# Minibinder variants against sarcosine oxidase subunit gamma

The target was sarcosine oxidase subunit gamma from unclassified Alphaproteobacteria, possibly a single domain of it.

Target sequence: MVDRTSALDKNYEIVKKINDEKVNLIFNRNINLQITQVAAWPDTVSKVELIISKYLKILSLPRSNFAEDNDSFAIMRVEPLKWWILGSDIPLLSTEEGTTLDLSHSFTNIQISGPSAKLFLNRFLPLDLRDNSFPINKVASSAIHHVSVKLWLSRNGFQLFIPRGYAMSLWEIFQESATQFGYEIK

Starting binder sequence: SIQDPDEVLAYAKQQYNVDTEAGVREAIADLDAAIAKTKDPEDRQYLETRRDIIRQYLEDLKAERAAQ

All structures and binding effects described here were computed, and none were measured.

## Val8Phe

The starting design served as the first baseline. Its Val8, in helix 1, only grazed Leu59 in a loop of the target. With Val8Phe in place, the binder was predicted to bind far worse. The variant could not be placed reliably on the target, possibly because there was too little room for a phenyl ring.

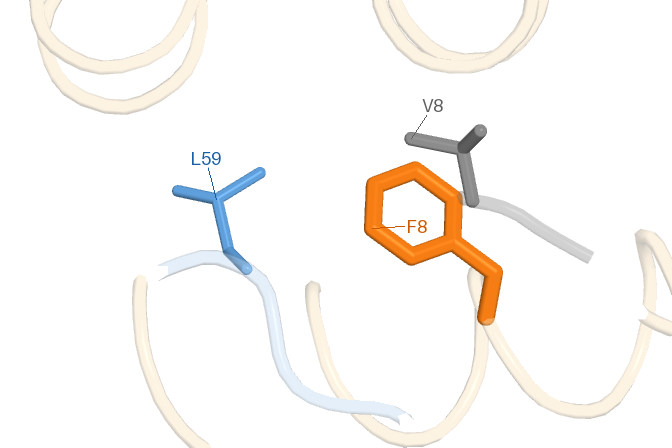
Close-up of Val8Phe and target Leu59, with the old side chain in gray, the new one in orange and target residues in blue. Dashes in these pictures mark polar contacts in a single prediction; the discussion ignores those that don't recur across predictions.

## Ala12Ile

Binder Ala12, a turn further along helix 1, rested against target Leu59. The Ala12Ile variant performed far worse than the baseline in the prediction. No dependable binding arrangement emerged, suggesting that the bulky, β-branched isoleucine disturbed a close fit.

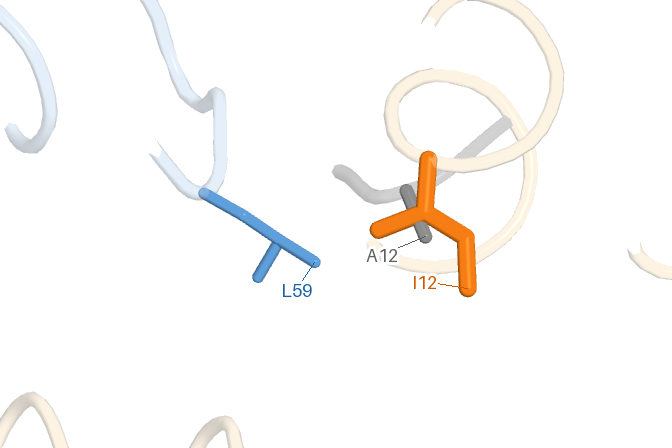
Close-up of Ala12Ile with target Leu59.

## Ala12Val

Valine was a smaller enlargement of the same alanine beside target Leu59. For Ala12Val, the predicted strength of binding fell sharply. The complex was again uncertain. Like isoleucine, valine branches next to the backbone, which is unfavorable in a helix and may have crowded this site.

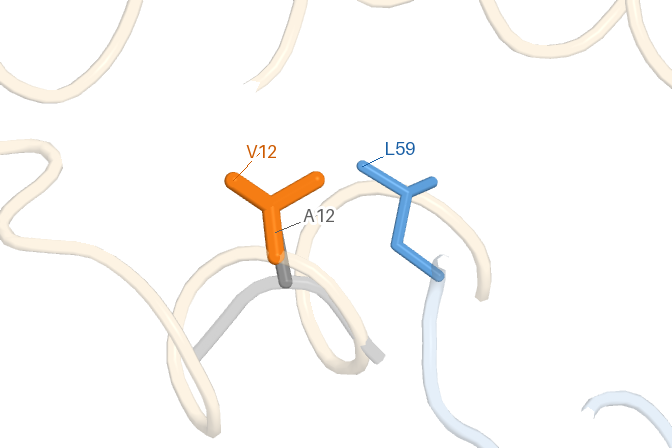
Close-up of Ala12Val with target Leu59.

## Ala34Leu

Ala34, in binder helix 2, had no persistent contact with the target. Ala34Leu seemed to help predicted binding, and the variant became the baseline.

Leucine reached Ser46 and Glu49 on a target helix, probably filling space that alanine had left empty. Binder Asp30 also lost its unfavorable proximity to the like-charged target Glu68, while binder Arg50 gave up a hydrogen bond to the backbone of target Leu59.

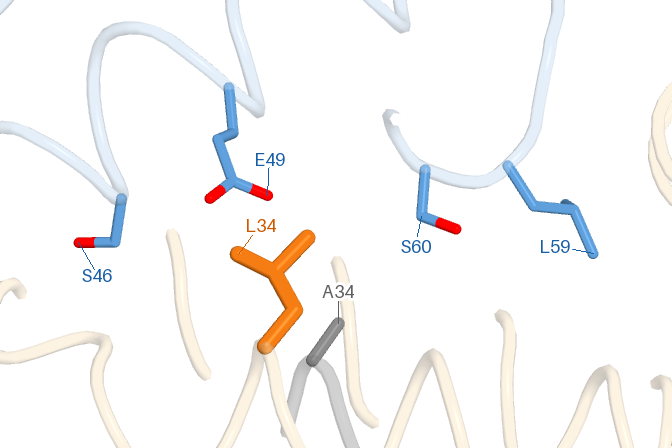
Close-up of Ala34Leu with target Ser46, Glu49, Leu59 and Ser60.

## Tyr46Phe

Tyr46, in binder helix 3, lay against target Leu50 and Lys54. With Tyr46Phe in place, the binder appeared to outbind the baseline in the model, and the mutation was carried forward alongside Leu34.

Phenylalanine kept the same partners. Elsewhere, binder Asp30 moved back near target Glu68, and binder Arg50 no longer leaned on target Leu59, so the contacts did not explain the gain. The leucine and the aliphatic part of the lysine may simply have suited a ring without a hydroxyl.

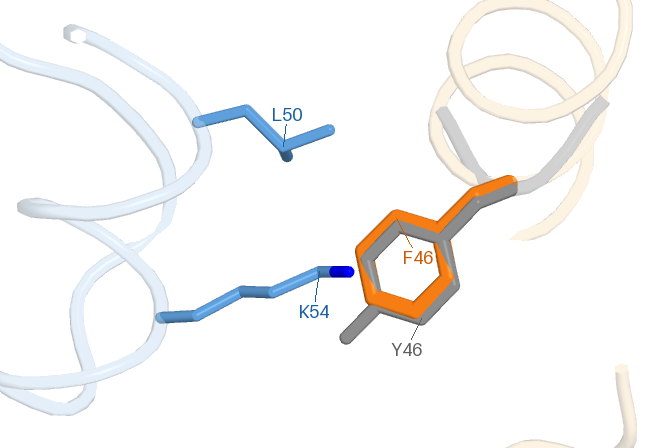
Close-up of Tyr46Phe with target Leu50 and Lys54.

## Phe46Met

Methionine, nonpolar but flexible, replaced the binder ring that covered target Leu50 and Lys54. The Phe46Met mutant looked like a large step backward in predicted binding. Its position on the target was unresolved. Hydrophobicity alone was apparently insufficient, and the broad, rigid face of the ring may have mattered.

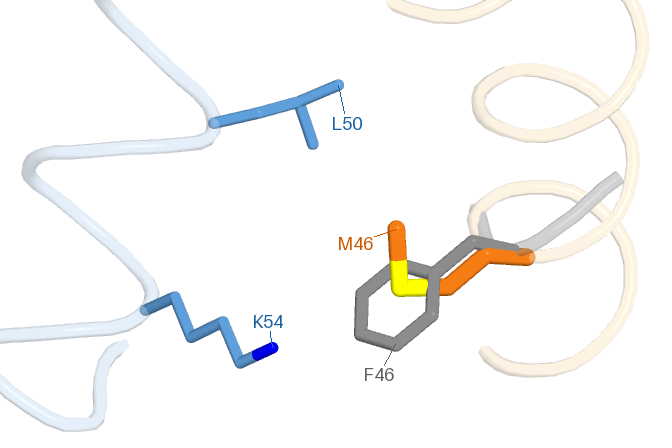
Close-up of Phe46Met with target Leu50 and Lys54.

## Leu34His

Binder Leu34 sat against target Ser46 and Glu49. With Leu34His in place, the binder was predicted to bind better, and the baseline now carried His34 and Phe46.

Histidine retained those partners, reached target Leu50, and hydrogen-bonded to both the side chain and backbone of Ser46. Binder Thr38 also bonded to Ser46, although the backbone of binder Lys37 stopped doing so. Binder Tyr16 met target Leu59, and the proximity of binder Asp30 to target Glu68 disappeared again. A compact polar ring probably suited this partly polar patch because it could both fill space and form hydrogen bonds.

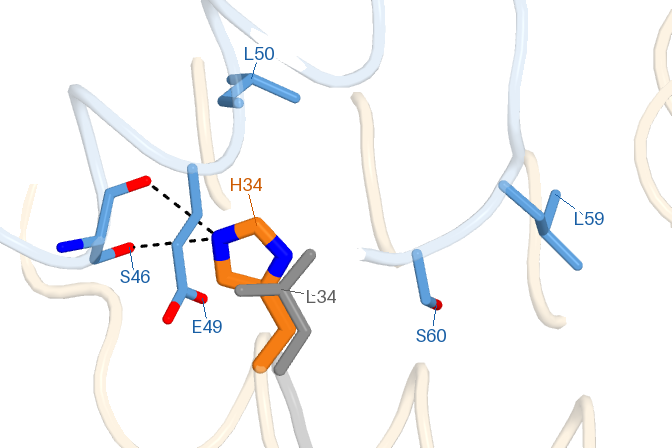
Close-up of Leu34His with target Ser46, Glu49, Leu50, Leu59 and Ser60.

## Arg25Glu

Arg25, in binder helix 2, made no lasting contact with the target. The Arg25Glu variant performed on par with the baseline in the prediction and was not retained. Glutamate also stayed clear of the target, which probably explained why the charge reversal mattered little.

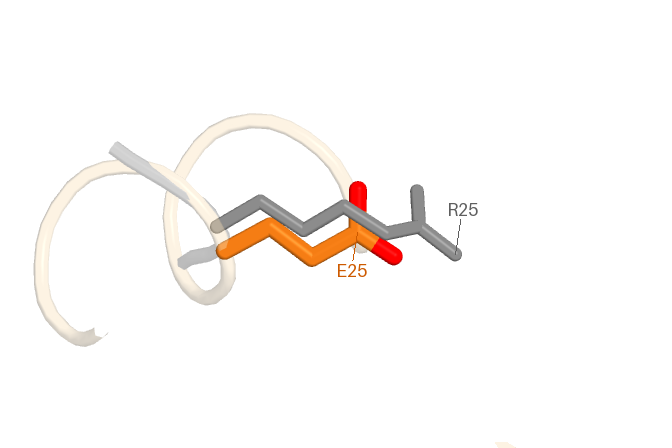
Close-up of Arg25Glu, with no target residue near enough to be drawn.

## Arg50His

Arg50, in binder helix 3, hydrogen-bonded to the backbone of target Ile58 and lay along Leu59. For Arg50His, the computed strength of binding dropped steeply. The model gave no trustworthy complex. Histidine probably could not reproduce the reach and hydrogen-bond donation of arginine.

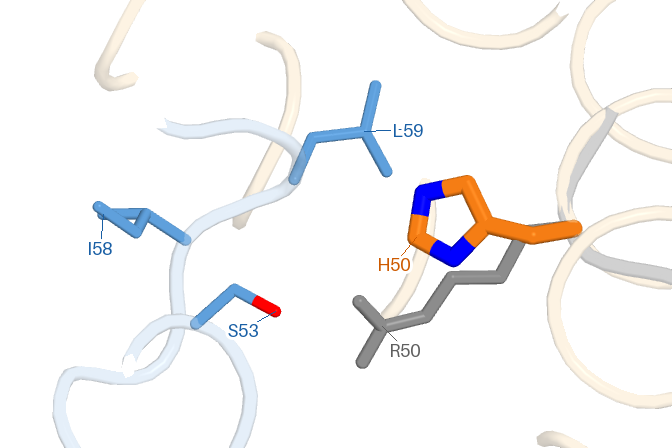
Close-up of Arg50His, superimposed on the baseline's pose, with target Ser53, Ile58 and Leu59.

## Ala12Leu

Binder Ala12, still in contact with target Leu59, was changed to leucine. Ala12Leu seemed to hurt predicted binding.

Leucine kept the Leu59 contact, but nearby binder Gln14 lost its hydrogen bonds to target Asn70 and the Lys57 backbone. The added bulk may have shifted helix 1. The penalty was milder than with the β-branched residues, although those were tested on an earlier baseline.

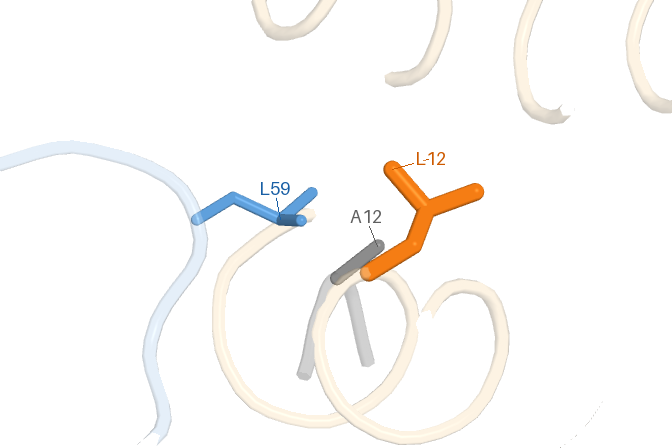
Close-up of Ala12Leu with target Leu59.

## His34Tyr

Binder His34 hydrogen-bonded to target Ser46 and touched Glu49 and Leu50. With His34Tyr in place, the binder appeared to underperform the baseline in the model.

Tyrosine kept these partners, extended to target Ser60 and bonded to the backbones of Ser46 and Leu50, but lost the bond to the Ser46 side chain. Binder Gln14 gained contact with target Ile58, while binder Tyr16 left Leu59. The larger ring may have fitted less precisely despite its wider reach.

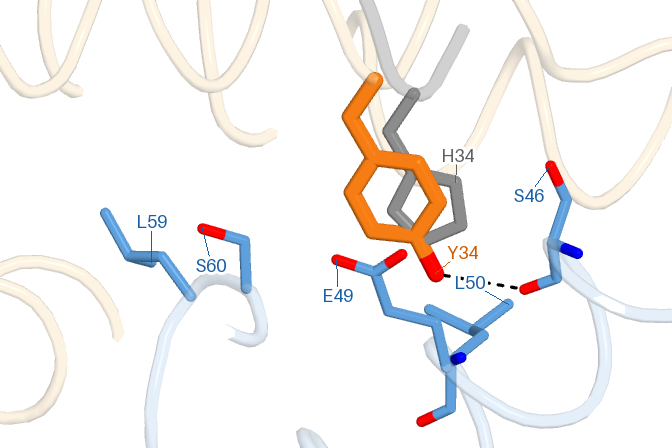
Close-up of His34Tyr with target Ser46, Glu49, Leu50, Leu59 and Ser60.

## Phe46Asp

Aspartate put a short, charged side chain where binder Phe46 met target Leu50 and Lys54. The Phe46Asp mutant looked like a major setback for predicted binding.

Aspartate only brushed Leu50 and formed no salt bridge with Lys54. Binder Arg50 switched its hydrogen bond from the backbone of target Ile58 to that of Leu59, and binder Gln14 released target Asn70. As with methionine, the missing aromatic surface was the likely cause.

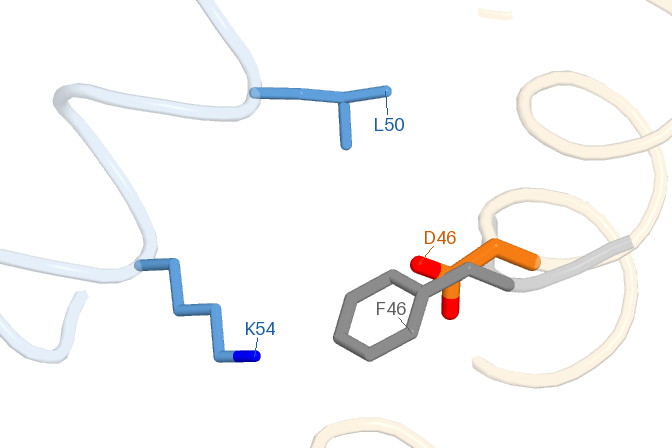
Close-up of Phe46Asp with target Leu50 and Lys54.

## Arg55Gln

Arg55, in binder helix 3, had no stable partner on the target. With Arg55Gln in place, the binder was expected to bind about the same, and the baseline was kept. Glutamine found no partner either, so this charge apparently contributed little to the interface.

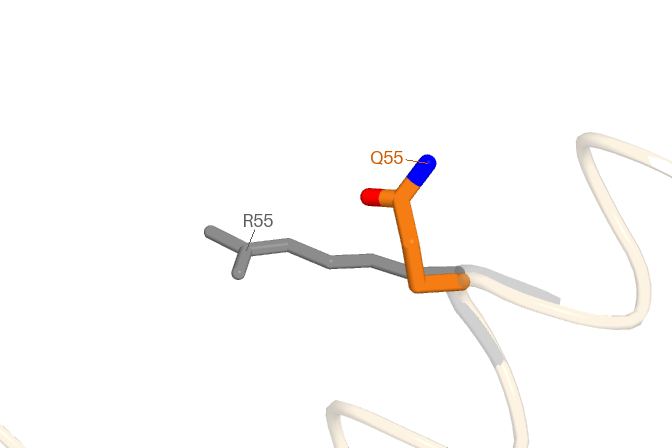
Close-up of Arg55Gln, with no target residue near enough to be drawn.

## Gln15Arg

Gln15, in binder helix 1, touched target Ile58 and hydrogen-bonded to Glu68 and the backbones of Leu59 and Ser60. The Gln15Arg variant performed worse than the baseline in the prediction.

Arginine formed a salt bridge with target Glu68 and bonded to Ser60 and the Leu61 backbone, but abandoned the original backbone bonds and the Ile58 contact. Binder Gln14 picked up Ile58 while losing its bond to the target Lys57 backbone. The new charge pair apparently did not compensate for the loop's fit with glutamine, whose amide can both donate and accept hydrogen bonds.

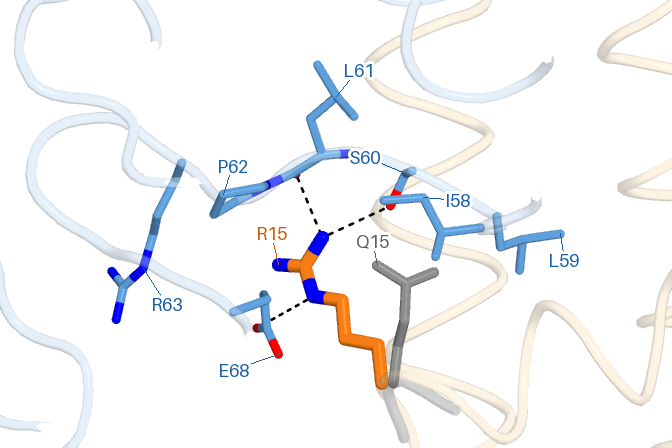
Close-up of Gln15Arg with target residues Ile58 through Arg63 and Glu68.

## Lys37Arg

Lys37, in binder helix 2, formed a salt bridge with target Glu49 while lying near the like-charged target Arg77. For Lys37Arg, the predicted strength of binding was essentially unchanged, and the mutation was not adopted. Arginine preserved the salt bridge and avoided Arg77 without evident benefit, suggesting that either cation could serve.

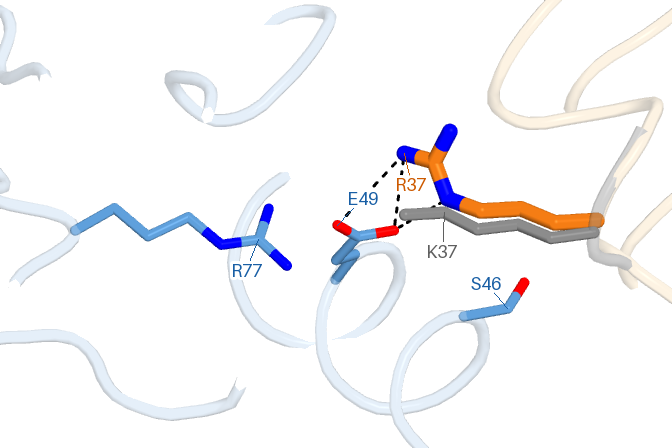
Close-up of Lys37Arg with target Ser46, Glu49 and Arg77.

## Arg50Tyr

Tyrosine replaced binder Arg50, which bonded to the backbone of target Ile58 and flanked Leu59. Arg50Tyr seemed to hurt predicted binding severely. No convincing bound orientation was found. Together with the histidine result, this suggested that a rigid ring could not substitute for a long, flexible hydrogen-bond donor.

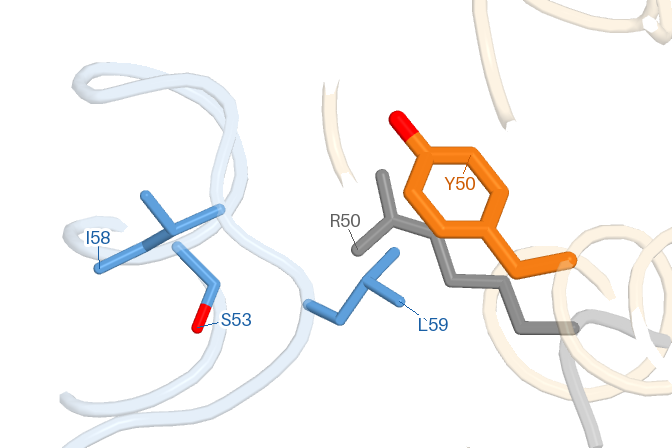
Close-up of Arg50Tyr with target Ser53, Ile58 and Leu59.

## Ala27Tyr

Ala27, in binder helix 2, made only marginal contact with target Leu59. With Ala27Tyr in place, the binder appeared to fall far short of the baseline in the model. The variant could not be positioned with any certainty. As at binder position 8, a light contact with Leu59 probably did not mean there was room for an aromatic ring.

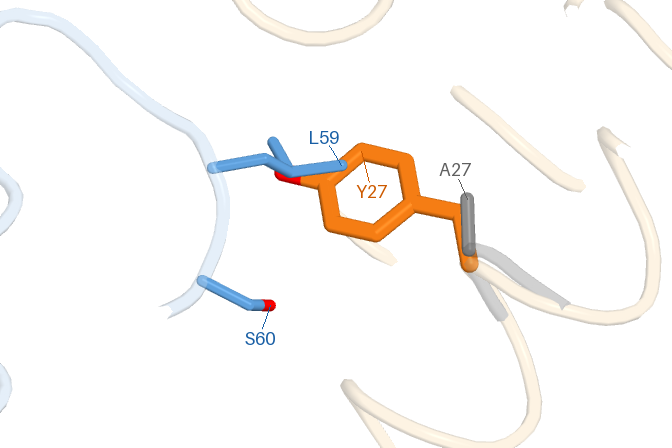
Close-up of Ala27Tyr, superimposed on the baseline's pose, with target Leu59 and Ser60.

## Final design

The best design was Ala34His/Tyr46Phe, reached by way of Leu34. It was predicted to bind far better than the starting design, and its interface was modelled with confidence.

Final binder sequence: SIQDPDEVLAYAKQQYNVDTEAGVREAIADLDAHIAKTKDPEDRQFLETRRDIIRQYLEDLKAERAAQ

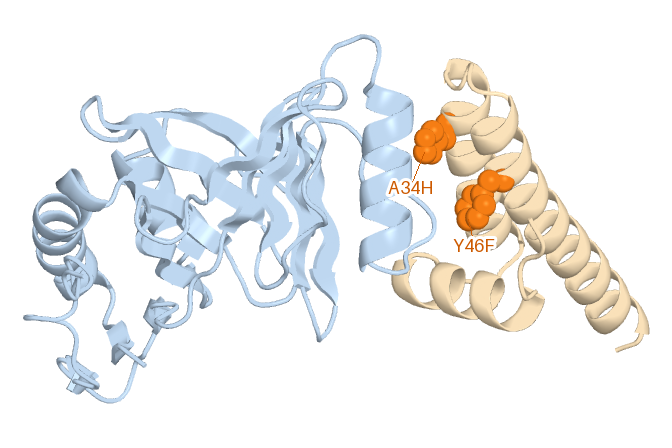
The whole final complex, with the target in pale blue, the binder in pale orange and the side chains that differ from the start as orange spheres.

## What the predictions favor

At the target loop from Lys57 to Ser60, the predictions favored a close fit and hydrogen bonds to the backbone. Binder Tyr11, Ala12, Tyr16, Arg50 and Ile54 surrounded target Leu59, while binder Gln14, Gln15 and Arg50 supplied the backbone bonds. Alanine was preferred at binder position 12, glutamine at 15 and arginine at 50. Of the residues listed, Tyr11, Gln14, Tyr16 and Ile54 were never varied.

Along the target helix from Ser46 to Lys54, the predictions favored a compact polar ring at binder position 34 and an aromatic ring at 46, with histidine and phenylalanine the best of those tried. Either lysine or arginine at binder position 37 paired with target Glu49. Binder Asp43, paired with target Lys47, and binder Thr38 and Leu47 completed this patch but were untested.

The changes to avoid were added bulk at binder positions 8, 12 and 27, rings at 50, and loss of the ring at 46. Neither the longer reach of tyrosine at 34 nor a new salt bridge at 15 improved predicted binding, and charge changes away from the interface, at 25 and 55, made little difference.